# Editing a nanobody against a bacterial periplasmic heavy metal sensor

The target is a bacterial periplasmic heavy metal sensor: MNNRLMFSILTLCCLLQACGGFKLTDIPKSTAALELTESQKQAIQPKLQLINDIVEDYNFEKKQLETDYQVLRSGIRQRQFDRYSEGYFDPGRRRELTAFREEAQKFMRQRELFLREIEKLVEEIAAALTATQQDKLAELKMPELVIPMMLRPDDYNDFRYIPNHPLGGTNFF

The starting nanobody, numbered sequentially rather than by an antibody scheme, is: QVQLQESGGGLVQAGGSLRLSCAVSGITFSSYSMYWYRQAPGKQRELVAIIFKAGSALYADSAKGRFTISRDNTKNTVYLQMDNLKPEDTAVYYCNARKGSDNYWGQGTQVTVSS

Computed backbone of the complex, before any changes:
Amino acid sequence: MNNRLMFSILTLCCLLQACGGFKLTDIPKSTAALELTESQKQAIQPKLQLINDIVEDYNFEKKQLETDYQVLRSGIRQRQFDRYSEGYFDPGRRRELTAFREEAQKFMRQRELFLREIEKLVEEIAAALTATQQDKLAELKMPELVIPMMLRPDDYNDFRYIPNHPLGGTNFF
Amino acid sequence: QVQLQESGGGLVQAGGSLRLSCAVSGITFSSYSMYWYRQAPGKQRELVAIIFKAGSALYADSAKGRFTISRDNTKNTVYLQMDNLKPEDTAVYYCNARKGSDNYWGQGTQVTVSS
């Protein structure tokens, strides 16, 4: 009786810890978790590699944009700290803000292209799977292109992060 | 000094083919993702294709099925094979190398597709 209770508790804990799943872009682990046949591997692994490449390129560009923003903000804070020199016009700061906004808009347009390609690739992968394998796919962590915290969708125009993105949602399939 | 030199542009009839090349020097080419853009007169520059450092490729809708991007890391060169060309493909084509904040552009090569 005690051993069955301890076994049930341990089994429940293992199931709860497995809820996070492996990342789809961790190709060795996702390939194994999906139990792909050799034919399925040949069709699917190139698509997984492309998704991974997209995510890696996005994250490198995101980090650069975040760094550029922190440099911009440090310059603004220093000028505010020098309060007694305030009241003069600084056209260099205005040009820097404009250049950053243009960089951010280009980044967000590229993100839209990447999202469409990732969604298409995941749909193509799912279409090559059996129903049982599709259930396993739903347990994997889907790729996300997280918007930088200082950016928002165009309808806000204030560069705030939006944490919920359709690609990263629970209903990806 | 980083240099990107496009070549292979020219005048071609509709339905024809061209192969663009972009020779790259002054960087560790294999660590960069390579891009092709094009710009028609009076239009914004638009993406055509990407080849990532790992060799995977991504295409804009206008290029899918007709264009093929490839790279040769031993020659530090990226290619764009353009087949079944249309007058709408007339533009200056630019290659672009990216790695994090590094962003290098070529001078462009003219492609003109006559009807």

All structures and outcomes here come from computational predictions of the binding interface, not from measurements.

## Step 1: G100Y

Problem: Gly100, in the binder's CDR3 loop, only grazes the target's Phe60 and Gln64. In which direction, if any, does G100Y move predicted binding?

Solution: Downward: predicted binding deteriorates, so the starting design remains the baseline, the best design so far. The variant has no reliable pose from which to read contacts, but a bulky ring may be hard to fit where there was no side chain.

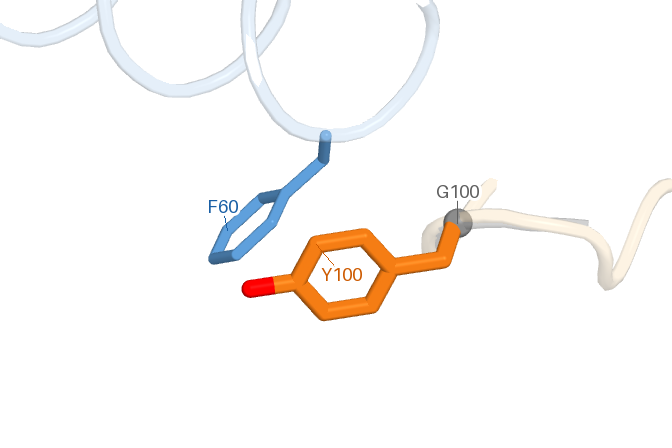
G100Y overlaid on the baseline pose near target Phe60, with the old residue gray, the new one orange and target residues blue. Here and below, any dashes link polar atoms that lie close in one sampled model; the text follows the consensus of the predictions, so the two can differ.

## Step 2: G100D

Problem: The same binder glycine, at the fringe of target Phe60 and Gln64, becomes aspartate. Is predicted binding worse or better with G100D?

Solution: Worse, and the edit is dropped. The new contacts are uncertain. Aspartate is much smaller than tyrosine, so its charge or its backbone preferences may matter more than its size.

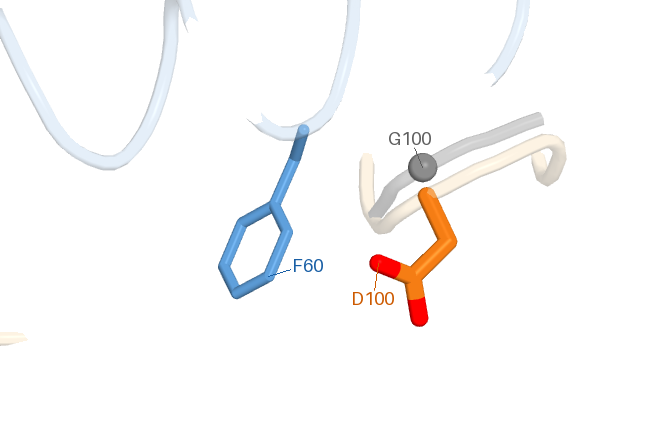
G100D placed on the baseline pose beside target Phe60.

## Step 3: F52K

Problem: Phe52, in the binder's CDR2, rests against target Leu50, Asp53, Ile54, Asp57 and Phe114. Does F52K tend to improve or spoil modelled binding?

Solution: It tends to spoil it, so Phe52 stays. The model cannot place this variant with confidence. Lysine could in principle pair with the aspartates, but that probably fails to replace a flat ring against the nonpolar residues.

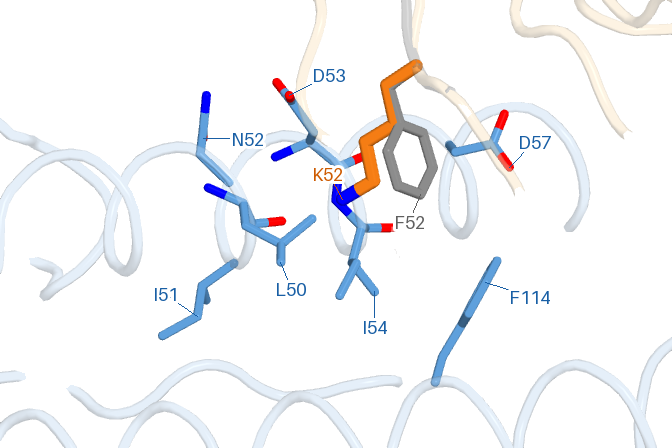
F52K superimposed on the baseline pose, with target residues including Leu50, Asp53, Ile54, Asp57 and Phe114.

## Step 4: F52H

Problem: Histidine puts a different ring at binder position 52, where phenylalanine meets target Leu50, Asp53, Ile54, Asp57 and Phe114. Would F52H be worth keeping?

Solution: No, predicted binding declines with it. No dependable pose emerges, but histidine is smaller and more polar, which suggests that a ring alone is not enough here.

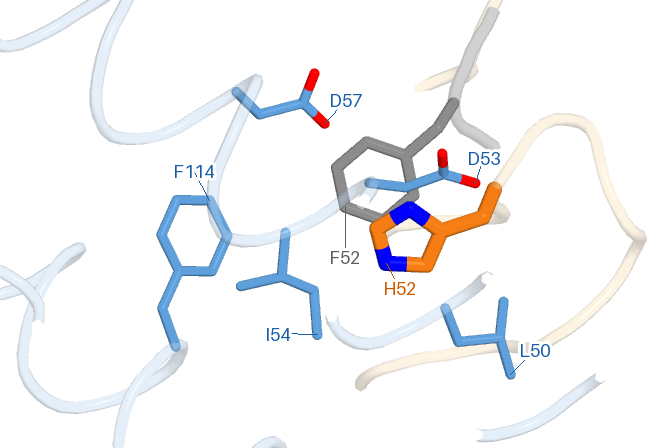
F52H among target Leu50, Asp53, Ile54, Asp57 and Phe114.

## Step 5: L58G

Problem: The binder's CDR2 residue Leu58 lies against target Ile54, Leu113, Phe114 and Glu117. Which way, if at all, does modelled binding shift with L58G?

Solution: Downward: modelled binding weakens, and the baseline holds. The variant's placement is unresolved. Removing the side chain presumably gives up cover over a largely hydrophobic patch.

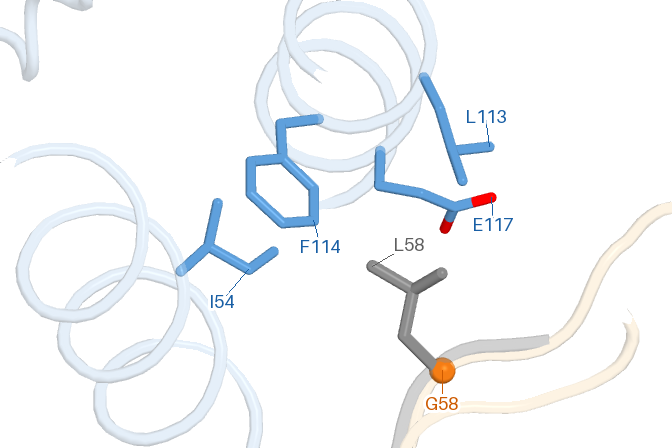
L58G laid over the baseline pose, facing target Ile54, Leu113, Phe114 and Glu117.

## Step 6: I50M

Problem: Ile50, in the binder's CDR2, leans on target Phe114. Is binding expected to be worse or better with I50M?

Solution: Worse, so Ile50 is retained. There is no trustworthy pose to show why. Both residues are hydrophobic, so the compact, branched isoleucine may simply fit better than the longer, more flexible methionine.

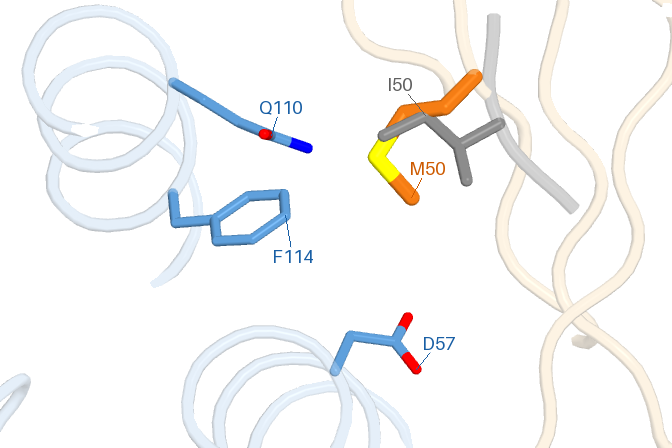
I50M with target Asp57, Gln110 and Phe114.

## Step 7: L58H

Problem: Histidine replaces binder Leu58, the neighbor of target Ile54, Leu113, Phe114 and Glu117. Does L58H tend to improve or spoil predicted binding?

Solution: It tends to spoil it, and leucine stays. Histidine's contacts cannot be assigned reliably. A flat, polar ring is plausibly a poor substitute for leucine on this surface, even with a glutamate nearby.

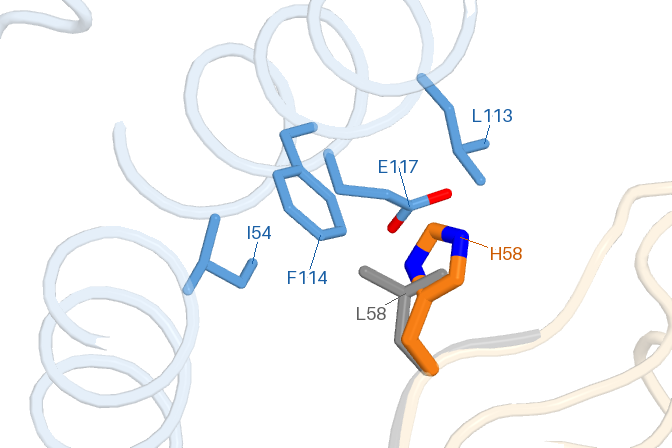
L58H set on the baseline pose by target Ile54, Leu113, Phe114 and Glu117.

## Step 8: G100A

Problem: Alanine adds a methyl group to binder Gly100, which brushes target Phe60 and Gln64. If G100A were adopted, would it be worth keeping?

Solution: Not especially; predicted binding barely changes, and the baseline keeps glycine. Although the pose is uncertain, the position seems to tolerate a small neutral side chain better than tyrosine's bulk or aspartate's charge.

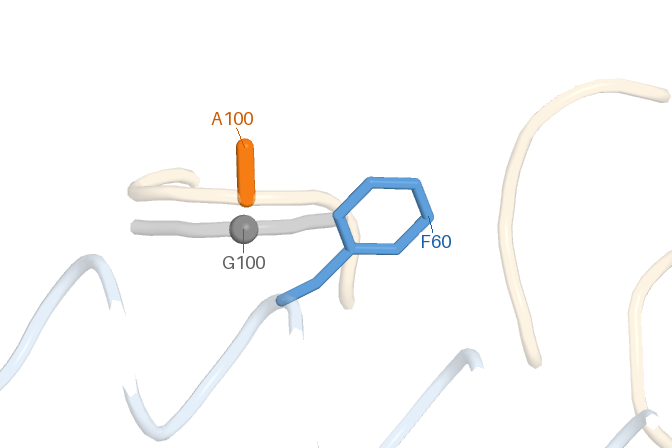
G100A overlaid on the baseline pose next to target Phe60.

## Step 9: L58N

Problem: Binder Leu58, in contact with target Ile54, Leu113, Phe114 and Glu117, becomes asparagine. What is the direction of any predicted change with L58N?

Solution: Downward: computed binding deteriorates, and the edit is discarded. The model settles on no clear arrangement. Asparagine roughly resembles leucine in shape but is polar, which points to hydrophobic character as the missing property.

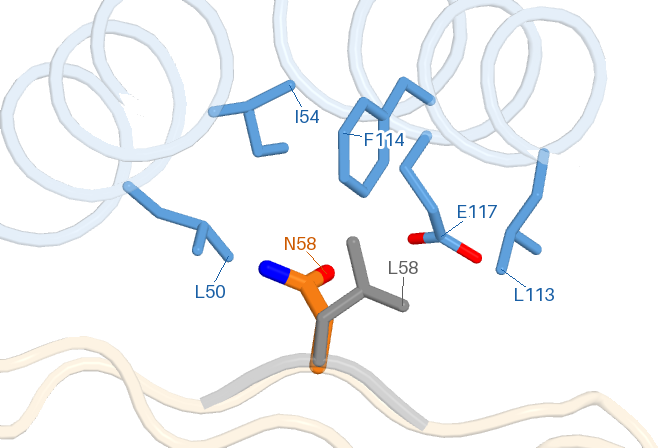
L58N on the baseline pose, with target Leu50, Ile54, Leu113, Phe114 and Glu117.

## Step 10: N103T

Problem: Asn103, in the binder's CDR3, makes only glancing contact with target Lys106. Is modelled binding worse or better with N103T?

Solution: Neither; it is about unchanged, and Asn103 stays. Threonine's contacts are unresolved, but exchanging small polar residues at a marginal contact may alter little.

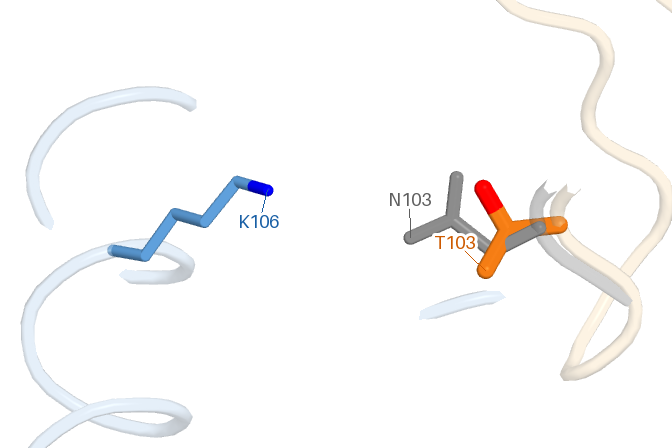
N103T superimposed on the baseline pose near target Lys106.

## Step 11: R98P

Problem: Arg98, in the binder's CDR3, skims target Glu61, Lys106 and Gln110. Does R98P tend to improve or spoil predicted binding?

Solution: It improves it greatly in the prediction, and this variant becomes the baseline. Pro98 itself only brushes target Phe60 and Glu61, but binder Ser101 gains a backbone hydrogen bond with target Asp68. The benefit is therefore probably indirect: proline restricts the backbone and may hold CDR3 in a shape that suits the target helix. Removing a positive charge near target Lys106 could also help.

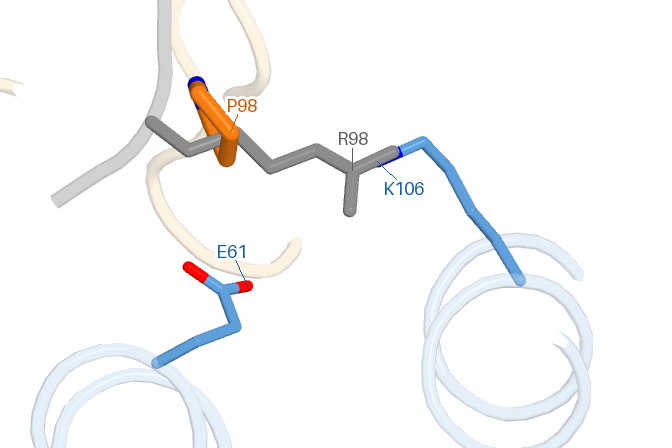
R98P with target Glu61 and Lys106, the earlier binder laid onto the new pose.

## Step 12: L58T

Problem: In the baseline carrying Pro98, binder Leu58 sits against target Ile54 and Glu117. Would L58T be worth adopting?

Solution: No, predicted binding declines sharply, and the variant cannot be positioned reliably. Threonine is shorter and partly polar, so like glycine, histidine and asparagine it probably fails to supply leucine's nonpolar reach.

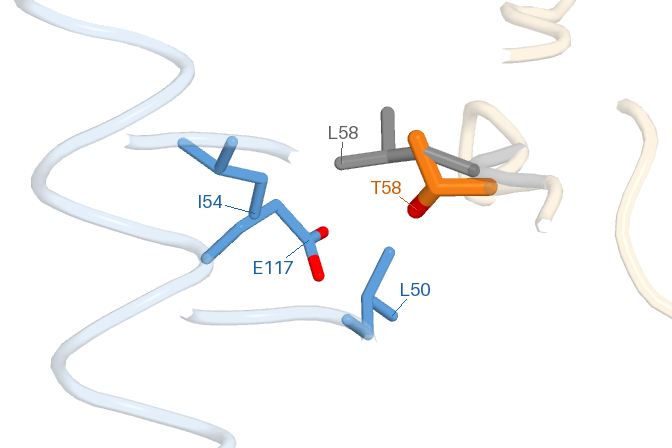
L58T placed on the baseline pose beside target Leu50, Ile54 and Glu117.

## Step 13: S101Q

Problem: Ser101, in the binder's CDR3, has backbone and side-chain hydrogen bonding with target Asp68. In which direction, if any, does S101Q move modelled binding?

Solution: Upward: modelled binding improves, and S101Q joins R98P in the baseline. Gln101 keeps the backbone bond with Asp68, adds backbone and side-chain hydrogen bonds with target Glu103, and nestles against target Asp68, Ala99 and Glu103. The longer amide side chain likely helps it span these acidic residues.

Elsewhere, binder Lys99 gains a backbone hydrogen bond with target Glu61, and binder Phe52 recovers its packing against target Phe114. Binder Tyr35 loses its hydrogen bond and packing with target Gln110.

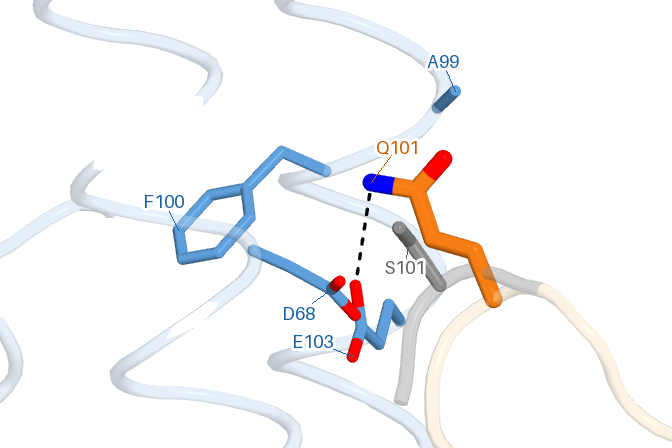
S101Q with target Asp68, Ala99, Phe100 and Glu103.

## Step 14: D102L

Problem: Asp102, in the binder's CDR3, has no lasting contact with the target. Is predicted binding worse or better with D102L?

Solution: Worse, so Asp102 remains. Leucine makes no stable contact either, but the surroundings shift. Binder Tyr32 now meets target Phe60, and binder Tyr35 regains its hydrogen bond and packing with target Gln110. Meanwhile, binder Lys99 loses its backbone bond with target Glu61, and binder Gln101 loses a hydrogen bond to target Glu103. Aspartate may support the loop shape behind those bonds.

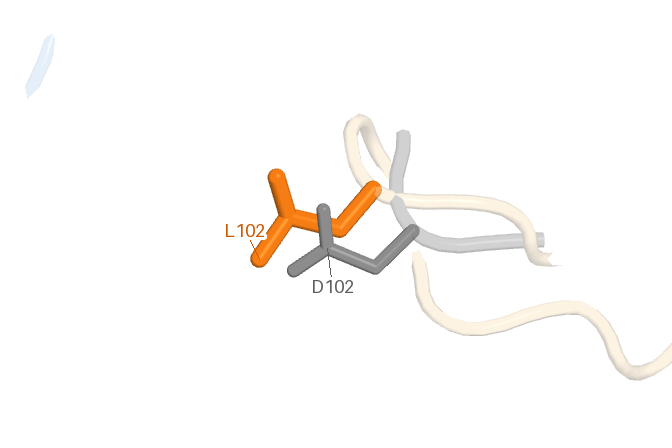
D102L, with no target residue near enough to be drawn.

## Step 15: F52L

Problem: Binder Phe52 presses against target Leu50, Asp53, Ile54, Asp57 and Phe114. Does F52L tend to improve or spoil computed binding?

Solution: It spoils computed binding badly, and the baseline stands. Leu52 no longer reaches target Leu50, though it keeps the other partners. The hydrogen bond from binder Tyr35 to target Asp57 disappears, as does the backbone bond between binder Ser56 and target Asp53. Binder Asp61 is no longer close to the like-charged target Glu117, evidently too little compensation. Together with lysine and histidine, leucine suggests that this site needs both the breadth and the hydrophobicity of phenylalanine.

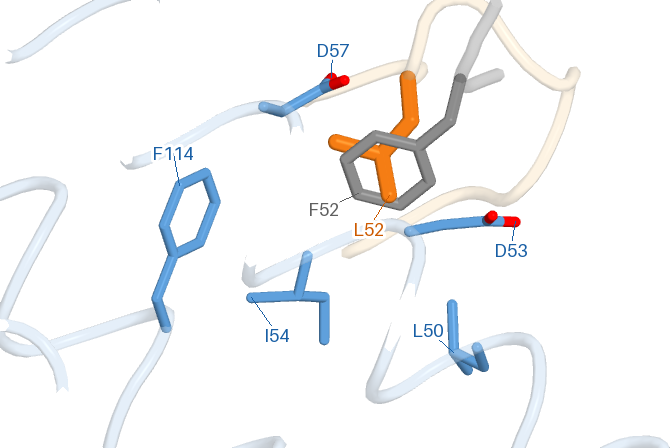
F52L among target Leu50, Asp53, Ile54, Asp57 and Phe114.

## What this target wants from a binder

The best design carries R98P and S101Q. Its interface is confidently modelled, and it is predicted to bind far better than the starting nanobody.

Its sequence is: QVQLQESGGGLVQAGGSLRLSCAVSGITFSSYSMYWYRQAPGKQRELVAIIFKAGSALYADSAKGRFTISRDNTKNTVYLQMDNLKPEDTAVYYCNAPKGQDNYWGQGTQVTVSS

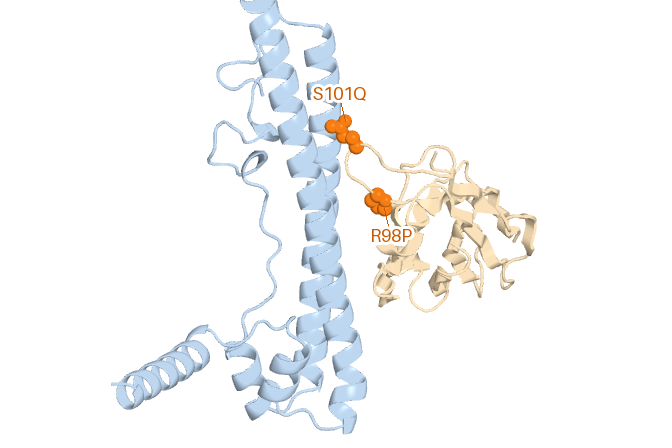
The final complex, with the target pale blue, the binder pale orange and the side chains changed by R98P and S101Q as orange spheres.

The predictions favor a hydrophobic CDR2 against the target's helices. That means branched Ile50 on target Phe114, aromatic Phe52 across target Leu50, Ile54 and Phe114, and Leu58 against target Ile54 and Glu117. Hydroxyl groups border this patch, with binder Ser33 and Tyr35 bonding to target Asp57 and binder Ser56 to target Asp53, although no edit tests them directly.

In CDR3, the predictions favor proline at 98, probably for loop shape, and glutamine at 101 to engage target Asp68 and Glu103. Binder Lys99 and Gly100 add backbone hydrogen bonds with target Glu61, and binder Asn103 bonds to target Lys106.

On the binder, the predictions argue against smaller or more polar replacements at 52 and 58, methionine at 50, and bulk or negative charge at 100. They also disfavor leucine at 102, a position that seems to matter even without steady contact with the target.